# Side-chain replacements in a nanobody against FliT

The target is the flagellar protein FliT from Gammaproteobacteria, and the sequence used may cover only one domain. The site is a mostly helical surface where hydrophobic side chains lie among charged and polar ones. All structures and binding effects here are computed estimates that only experiments could confirm.

Target sequence: MSKPENHDKSITDQWISWKKILDASQQLVQLAEQKNWSRLERLQQDRDQLIEQFFLAQPHPELISKIQSDIKTICDQDRKIIQMVEKNREQLGAEAQRLKSMKNRIQQYVSTEKS

Starting nanobody (VHH): QVQLQESGGGLVQAGGSLRLSCAASGSTFSIRVAGWYRQAPGKEREFVAGILLFVFTKYADSVKGRFTISRDNAKNTVYLQMNSLKPEDTAVYYCAVSNRVSLLMFGGFEELFQYWGQGTQVTVSS

Predicted starting complex, target first:
Amino acid sequence: MSKPENHDKSITDQWISWKKILDASQQLVQLAEQKNWSRLERLQQDRDQLIEQFFLAQPHPELISKIQSDIKTICDQDRKIIQMVEKNREQLGAEAQRLKSMKNRIQQYVSTEKS
Amino acid sequence: QVQLQESGGGLVQAGGSLRLSCAASGSTFSIRVAGWYRQAPGKEREFVAGILLFVFTKYADSVKGRFTISRDNAKNTVYLQMNSLKPEDTAVYYCAVSNRVSLLMFGGFEELFQYWGQGTQVTVSS
């Protein structure tokens, strides 16, 4: 029943670190669904740092199968998030172009009146 | 800065095997993520296989069970063992490497790779 504390702590520490990456990945999906792009960007940067630190060394062999499966899940989630971001960028681009055109018409009208 | 040399391509009959190599030369660059991509004439470049560190691998569905990606840390070299080759595998094969880790590299976001090889031709005759 009880495991050696040093062995369990080492694998447990790696699992805790990996779980932070999994939790961040799930949260990224939620933020993308809520269109909370500023928080999504910050959390993405935080997760990138966690990923970089985690893979400084090869994980314990007992964790490799689980991590392999989780990487597939994270990649699928990230693809969906990128699709949501790209769709939102296209919509914002269209709005920005309309606003730019309206601003230019107003600017021309004001300049003609004062000259 | 980092140059990649692919080798091991060539002409082979269907059902045959080839082993591609991708070596980083003139550099102390430590490969952490590597991938193989291929481009057939008139088609877009597509993901073939990827490896993170030494054990985490991903394959395109069209090559699963036939191709194996691996690497040799001492030689700073990435390999693609291609078995049971088909005419459909005919393409220019490119290796790509990075010393930074992004899981999107396995998802086919090839723009995230830092360095690319010049490509090696694989031709599979029927």
């Amino acid at each position: 029943m009880s495991k050696p504390e040093n062995h369990d702590k080492s694998i447990t520490d790696q699992w805790i670190s990996w779980k932070k990456i999994l939790d961040a990945s799930q949260q990224l999906v939620q933020l993308a669904e809520q269109k909370n792009w500023s928080r999504l960007e910050r959390l993405q940067q935080d997760r990138d740092q966690l990923i970089e630190q985690f893979f400084l060394a090869q994980p314990h062999p007992e964790l490799i199968s689980k991590i392999q499966s989780d990487i597939k899940t994270i990649c699928d989630q990230d693809r969906k998030i990128i699709q949501m971001v790209e769709k939102n960028r296209e919509q914002l681009g269209a709005e920005a172009q309309r606003l730019k055109s309206m601003k230019n018409r107003i600017q021309q009208y004001v300049s003609t009146e004062k000259s | 800065q980092v140059q990649l040399q692919e080798s091991g391509g060539g002409l082979v009959q269907a059902g045959g095997s080839l082993r591609l190599s991708c070596a980083a030369s003139g550099s102390t660059f430590s490969i952490r993520v590597a991938g193989w991509y291929r481009q057939a004439p008139g088609k877009e470049r597509e993901f073939v296989a990827g490896i993170l560190l030494f054990v985490f691998t991903k394959y395109a569905d069209s090559v699963k069970g036939r191709f194996t990606i691996s690497r040799d840390n001492a030689k700073n070299t990435v390999y693609l063992q291609m078995n049971s080759l088909k005419p459909e595998d005919t393409a220019v094969y490119y290796c790509a490497v990075s010393n930074r880790v992004s899981l999107l590299m396995f998802g086919g976001f090839e723009e995230l790779f830092q360095y690319w090889g010049q490509g090696t031709q694989v031709t599979v005759s029927s």

Numbering is sequential along each chain and follows no antibody scheme. The starting binder uses all three binding loops: CDR1 lies by target E52, CDR2 spans target F55 to I71, and CDR3 extends from target I51 to I82. Every replacement is in the binder. Each variant is made from, and compared with, the baseline, meaning the best design so far.

## CDR1 and neighboring loops

The R32L/F56L variant is predicted to bind about as strongly as the baseline. Binder R32, in CDR1, forms a salt bridge with target E52, hydrogen-bonds to the backbone of target F55 and touches target L56. Leucine keeps only nonpolar contact with E52 and F55. In CDR2, binder F56 lies against target F55, P59, I64, I67, Q68 and I71, whereas its replacement meets I71, K72 and C75 in a shifted pose. Binder residues 53 to 55 gain contacts that may offset the losses, although binder L103 leaves target I74. The starting design remains the baseline.

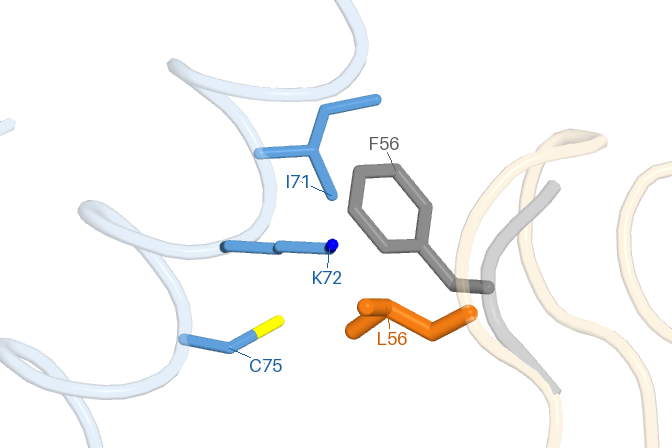
F56L near target I71, K72 and C75, with the old binder laid onto the new pose, the old side chain gray, the new one orange and target residues blue. Each close-up shows one of several predicted models, with close polar atoms joined by dashes; the description keeps to bonds found in a majority of the models.

Our model suggests that R32M hinders recognition of the target, and it finds no reliable pose. Methionine is long and flexible like arginine but cannot form the salt bridge to target E52. That loss plausibly matters here, although the preceding variant tolerates it when position 56 also changes.

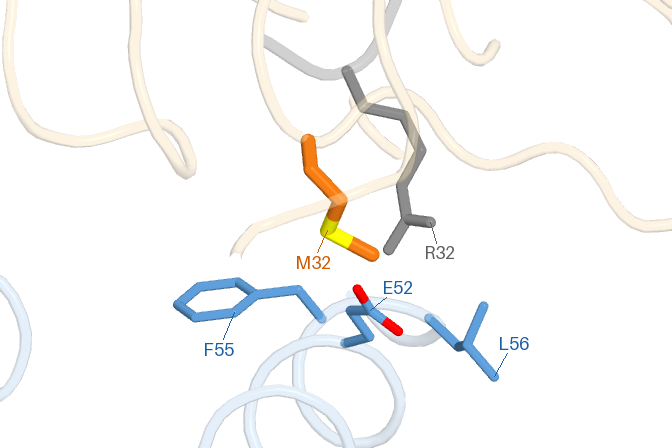
R32M with target E52, F55 and L56.

The G108S variant is expected to bind less avidly than the baseline, and its placement is uncertain. This CDR3 glycine makes no steady contact with the target, so contacts do not explain the result. The loop may need a backbone conformation that glycine adopts more easily than serine.

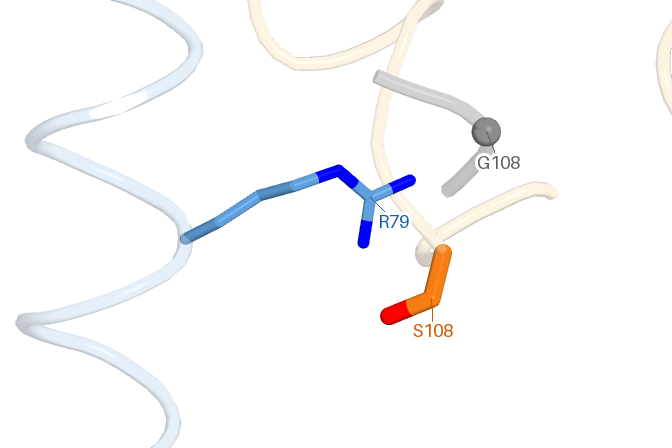
G108S near target R79, with the variant laid onto the baseline pose.

F56Y/V101H appears to bind less strongly in the prediction, with no well-defined pose. Tyrosine adds a hydroxyl to a ring in largely hydrophobic surroundings. Histidine puts a polar ring in CDR3 where binder V101 rests on target I51 and F55 and hydrogen-bonds through its backbone to target E52. Either replacement could disturb the packing.

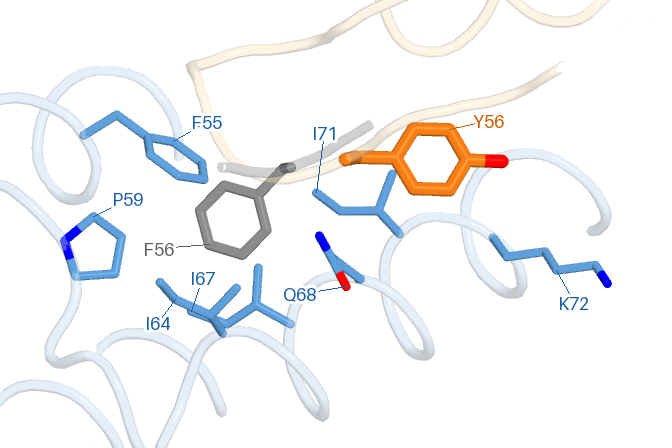
F56Y among target F55, P59, I64, I67, Q68, I71 and K72.

The model indicates that R32E/F56H greatly hinders recognition, and it cannot place the binder with confidence. Glutamate substitutes a negative charge for the arginine paired with target E52, which could turn attraction into repulsion. Histidine is also more polar than phenylalanine and probably less suited to the nearby target isoleucines. Their separate contributions are unknown.

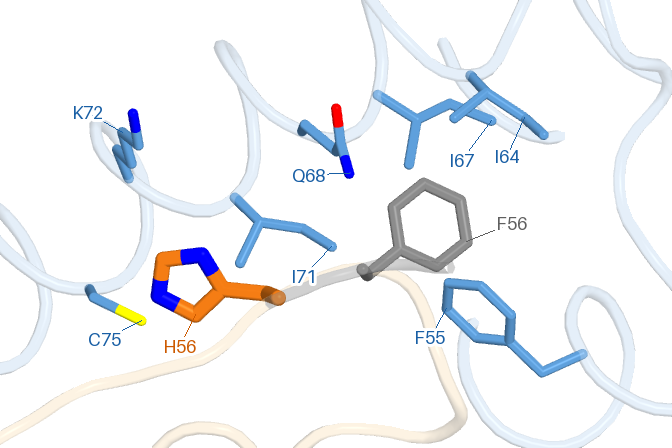
F56H with target F55, I64, I67, Q68, I71, K72 and C75.

## The hydrophobic patch around target F55 and I71

L103V should, by the prediction, bind less avidly than the baseline. Binder L103, in CDR3, nestles against target I51, I71 and I74. Valine is also hydrophobic, but it is shorter and may not reach all of them. No dependable pose is available to check this.

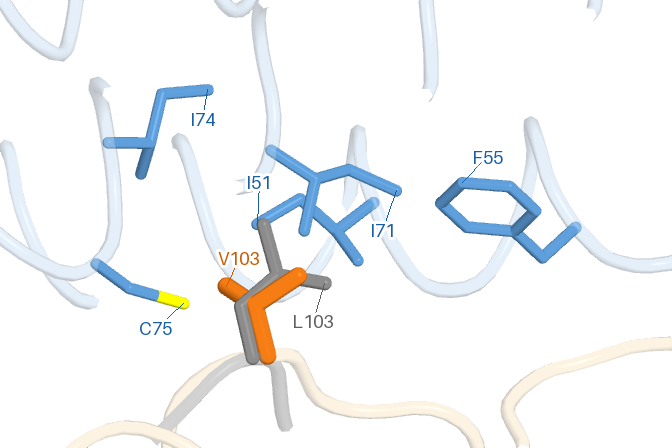
L103V laid onto the baseline pose, near target I51, F55, I71, I74 and C75.

The R32L/F56W variant is predicted to bind less strongly, and its position on the target is unresolved. It gives up the salt bridge to target E52, but so does R32L/F56L, which matches the baseline. The two differ only at binder position 56, suggesting that the bulky indole fits less well than leucine in this background.

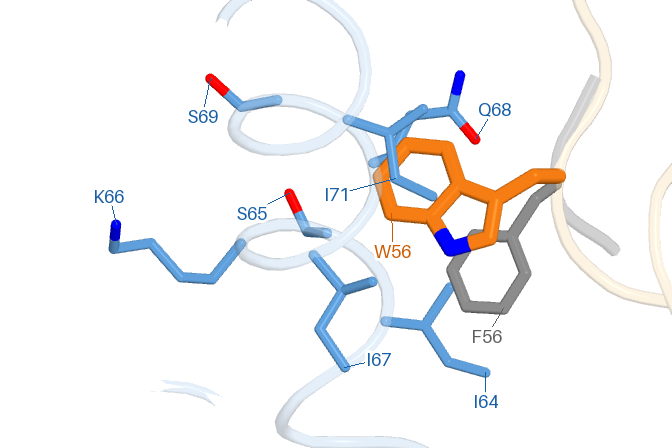
F56W laid onto the baseline pose, beside target residues I64 to S69 and I71.

Our model suggests that T57P impairs recognition and leaves the pose in doubt. The backbone of binder T57, in CDR2, hydrogen-bonds to target Q68. Proline has no amide hydrogen and restricts the backbone, so it could break that bond or reshape the loop.

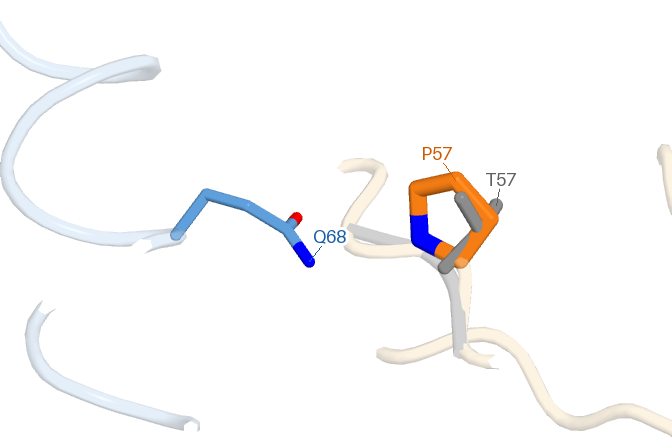
T57P laid onto the baseline pose, next to target Q68.

The L103F variant is expected to bind less avidly, again without a trustworthy pose. A rigid aromatic ring replaces the leucine that sits among target I51, I71 and I74. Since the smaller valine also fares worse, this spot seems to select for size and shape as well as hydrophobicity.

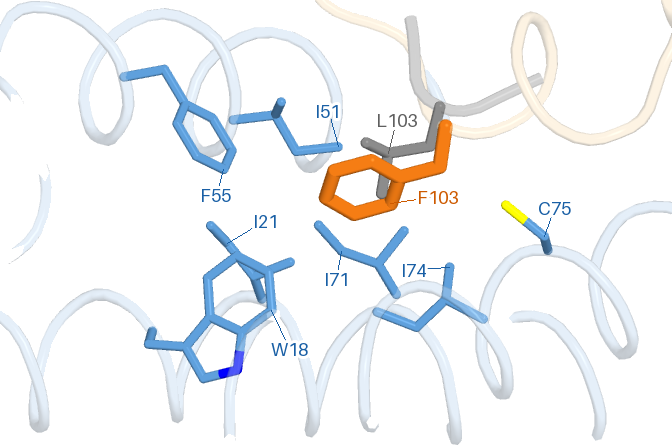
L103F with target W18, I21, I51, F55, I71, I74 and C75.

V101M appears in the calculation to bind less strongly than the baseline, and no clear pose emerges. Valine branches close to the backbone and presents a compact surface to target I51 and F55. The longer, more flexible methionine may fill that space poorly or hold the backbone less steadily against target E52.

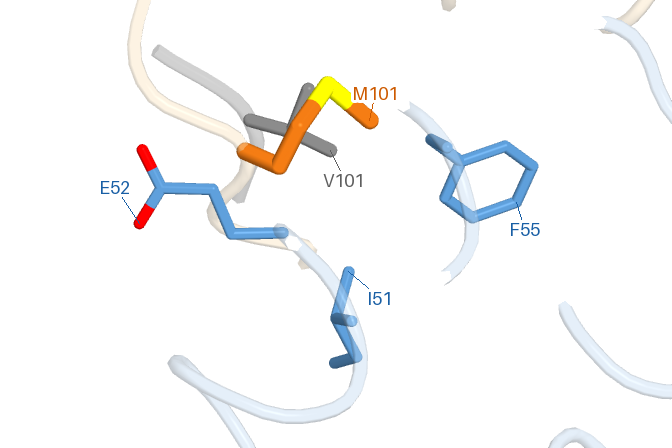
V101M beside target I51, E52 and F55.

The model indicates that V101R severely hinders recognition, with no reliable placement of the binder. Although the acidic target E52 is close, the hydrogen bond it receives here comes from the binder backbone. The side chain faces target I51 and F55, where a long, charged group is probably costly to bury.

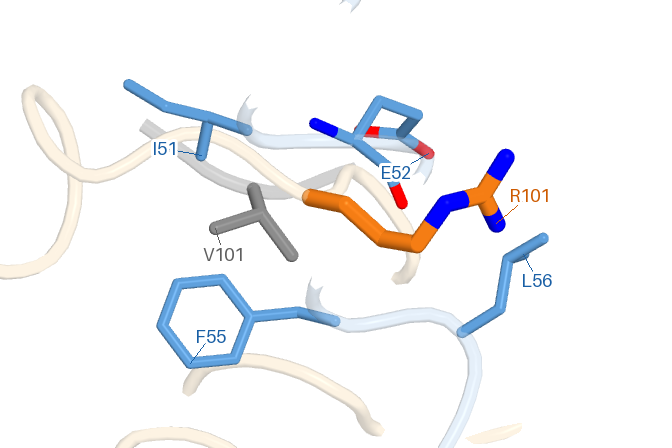
V101R laid onto the baseline pose, near target I51, E52, F55 and L56.

## CDR3 and the surface from target C75 to I82

R100L/F109W is expected to bind less avidly, and its pose is uncertain. Binder R100 only grazes target E52, but leucine removes a positive charge near that acid. Tryptophan enlarges the ring that binder F109 sets against target I82. The decline could come from either replacement or both.

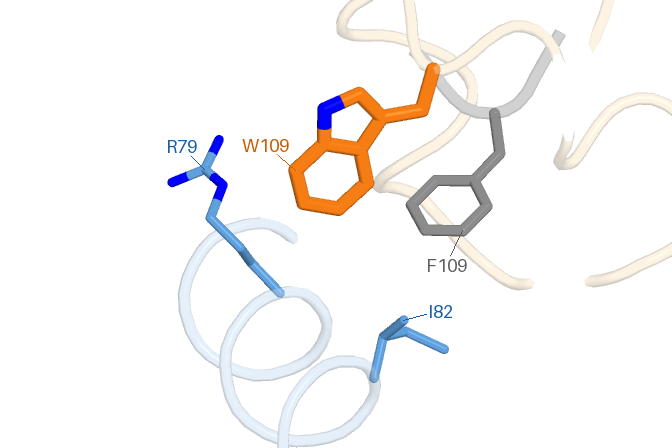
F109W with target R79 and I82.

The G107I variant is predicted to bind far more strongly than the baseline. Glycine at this CDR3 position hardly reaches target R79, whereas isoleucine lies against target C75, D78 and R79. Binder K58 also gains contact with C75. The new side chain probably fills vacant space, covering the cysteine and the nonpolar stems of the charged residues. G107I becomes the baseline.

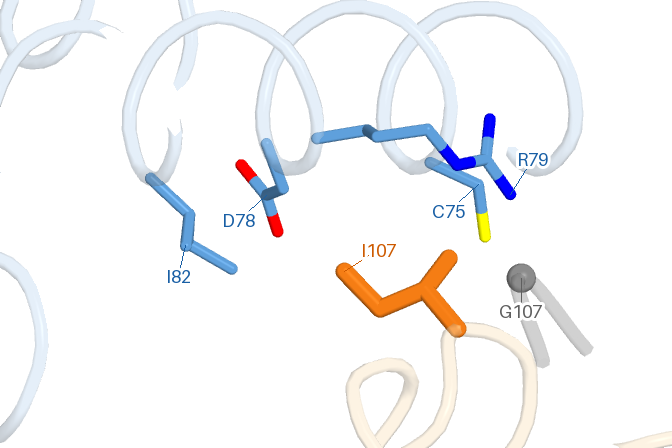
G107I with target C75, D78, R79 and I82.

## CDR2 and CDR3 across the site

Our model suggests that V101I/L103F greatly hinders recognition relative to the new baseline. Binder I101 retains the backbone hydrogen bond to target E52 and the contact with F55, and adds I51, which valine no longer touches in this baseline. Binder F103 keeps target I51, I71 and I74 and also reaches W18 and F55, while binder R32 loses target L56. The broader contact does not explain the decline. Crowding by the ring would fit the earlier L103F result, but this variant does not isolate it.

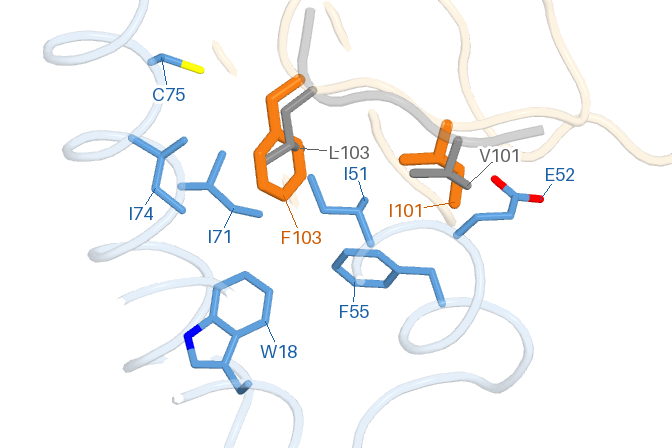
V101I/L103F with target W18, I51, E52, F55, I71, I74 and C75.

The V55I/V101I variant is expected to bind more avidly than the baseline. In CDR2, binder V55 touches target I64, whereas I55 rests on target F55 and P59 and forms a backbone hydrogen bond to Q68. Binder I101 keeps its bond to target E52 and packs against I51, E52 and F55. Each replacement adds a carbon while preserving valine's branching, which may give a closer fit, though neither is tested alone.

The pose also shifts. Binder S102 gains a hydrogen bond to target D48, binder L104 reaches target Q44, and binder F56 gains target K72 while leaving F55. Binder R32 loses target L56, and binder L53 loses target Q58. Both replacements join G107I in the baseline.

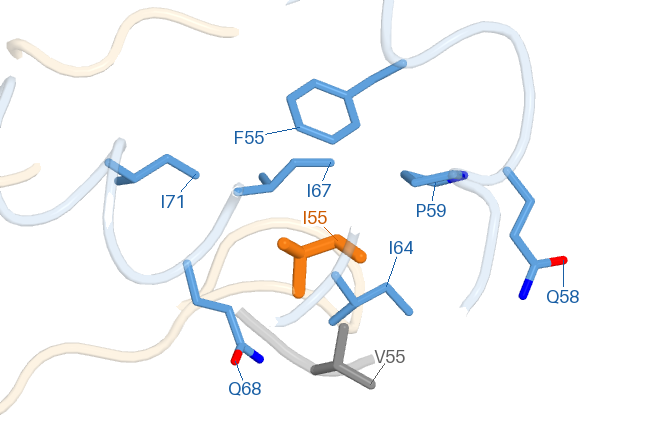
V55I with target F55, Q58, P59, I64, I67, Q68 and I71.

N99T/F106L appears, in the prediction, to bind about as strongly as this baseline. Both positions are in CDR3, where binder N99 only brushes target E52 and binder F106 scarcely meets target C75. Threonine makes no steady contact, while leucine settles against C75. The pose shifts, bringing binder F56 onto target Q68 and taking binder L103 off target I71. These gains and losses may cancel, and the baseline is retained.

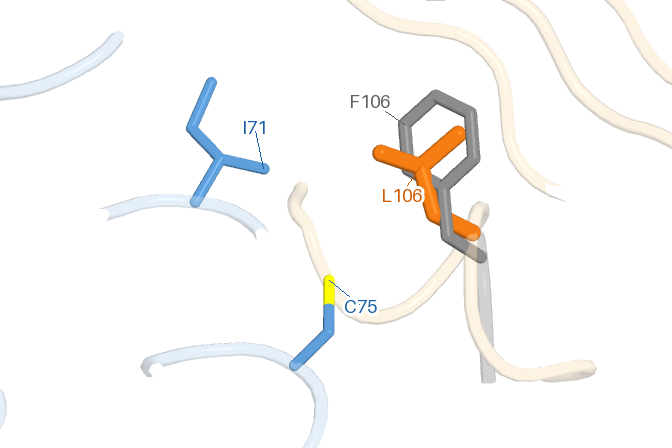
F106L near target I71 and C75.

The model indicates that L103F/Q114D strongly hinders recognition, and it gives no dependable pose. Phenylalanine again displaces the leucine among target I51, I71 and I74. Aspartate adds a negative charge at a CDR3 position with no steady target contact. The result agrees with the other L103F variants, although the aspartate may contribute.

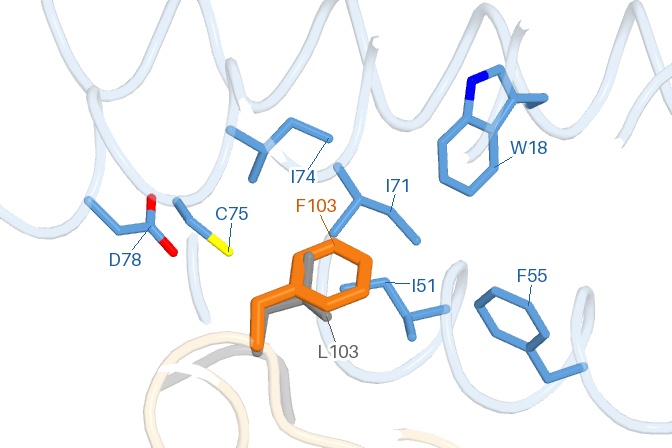
L103F with target W18, I51, F55, I71, I74, C75 and D78.

## The resulting interface

The best design carries V55I, V101I and G107I. It is predicted to bind far more strongly than the starting nanobody, and its interface is modelled with confidence.

Final sequence: QVQLQESGGGLVQAGGSLRLSCAASGSTFSIRVAGWYRQAPGKEREFVAGILLFIFTKYADSVKGRFTISRDNAKNTVYLQMNSLKPEDTAVYYCAVSNRISLLMFIGFEELFQYWGQGTQVTVSS

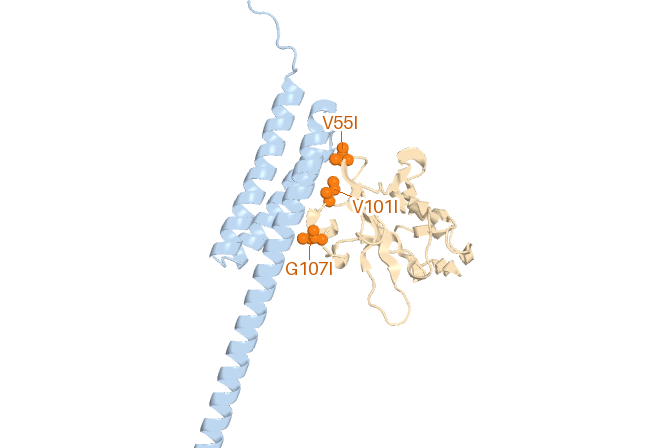
The whole final complex, with the target pale blue, the binder pale orange and the side chains that differ from the start as orange spheres.

The predictions favor branched aliphatic side chains on this helical surface. Binder I107 covers target C75, D78 and R79, and provides the only gain traced to a single replacement. Binder L103 suits target I51, I71 and I74 better than valine or phenylalanine. Isoleucines at binder positions 55 and 101 are favored as a pair, and they surround target F55 together with binder L52 and L53. Binder F56 covers target I71 and K72, while binder F109 covers target I82.

Polar contacts border this packing. Target E52 forms salt bridges with binder R32 and R100 and accepts a backbone hydrogen bond from binder I101. Binder S102 bonds to target D48, and the backbone of binder I55 bonds to target Q68. Binder K58 sits near the like-charged target R79, a possible liability that no variant tests.

The predictions argue against methionine or arginine at binder position 101, methionine at 32, proline at 57 and serine in place of G108. Polar or larger rings at 56 and an acid at 32 also appear unfavorable, though only in combination with other replacements. Overall, they favor filling unused space with compact hydrophobic groups while keeping positive charge near target E52 and preserving the backbone hydrogen bonds.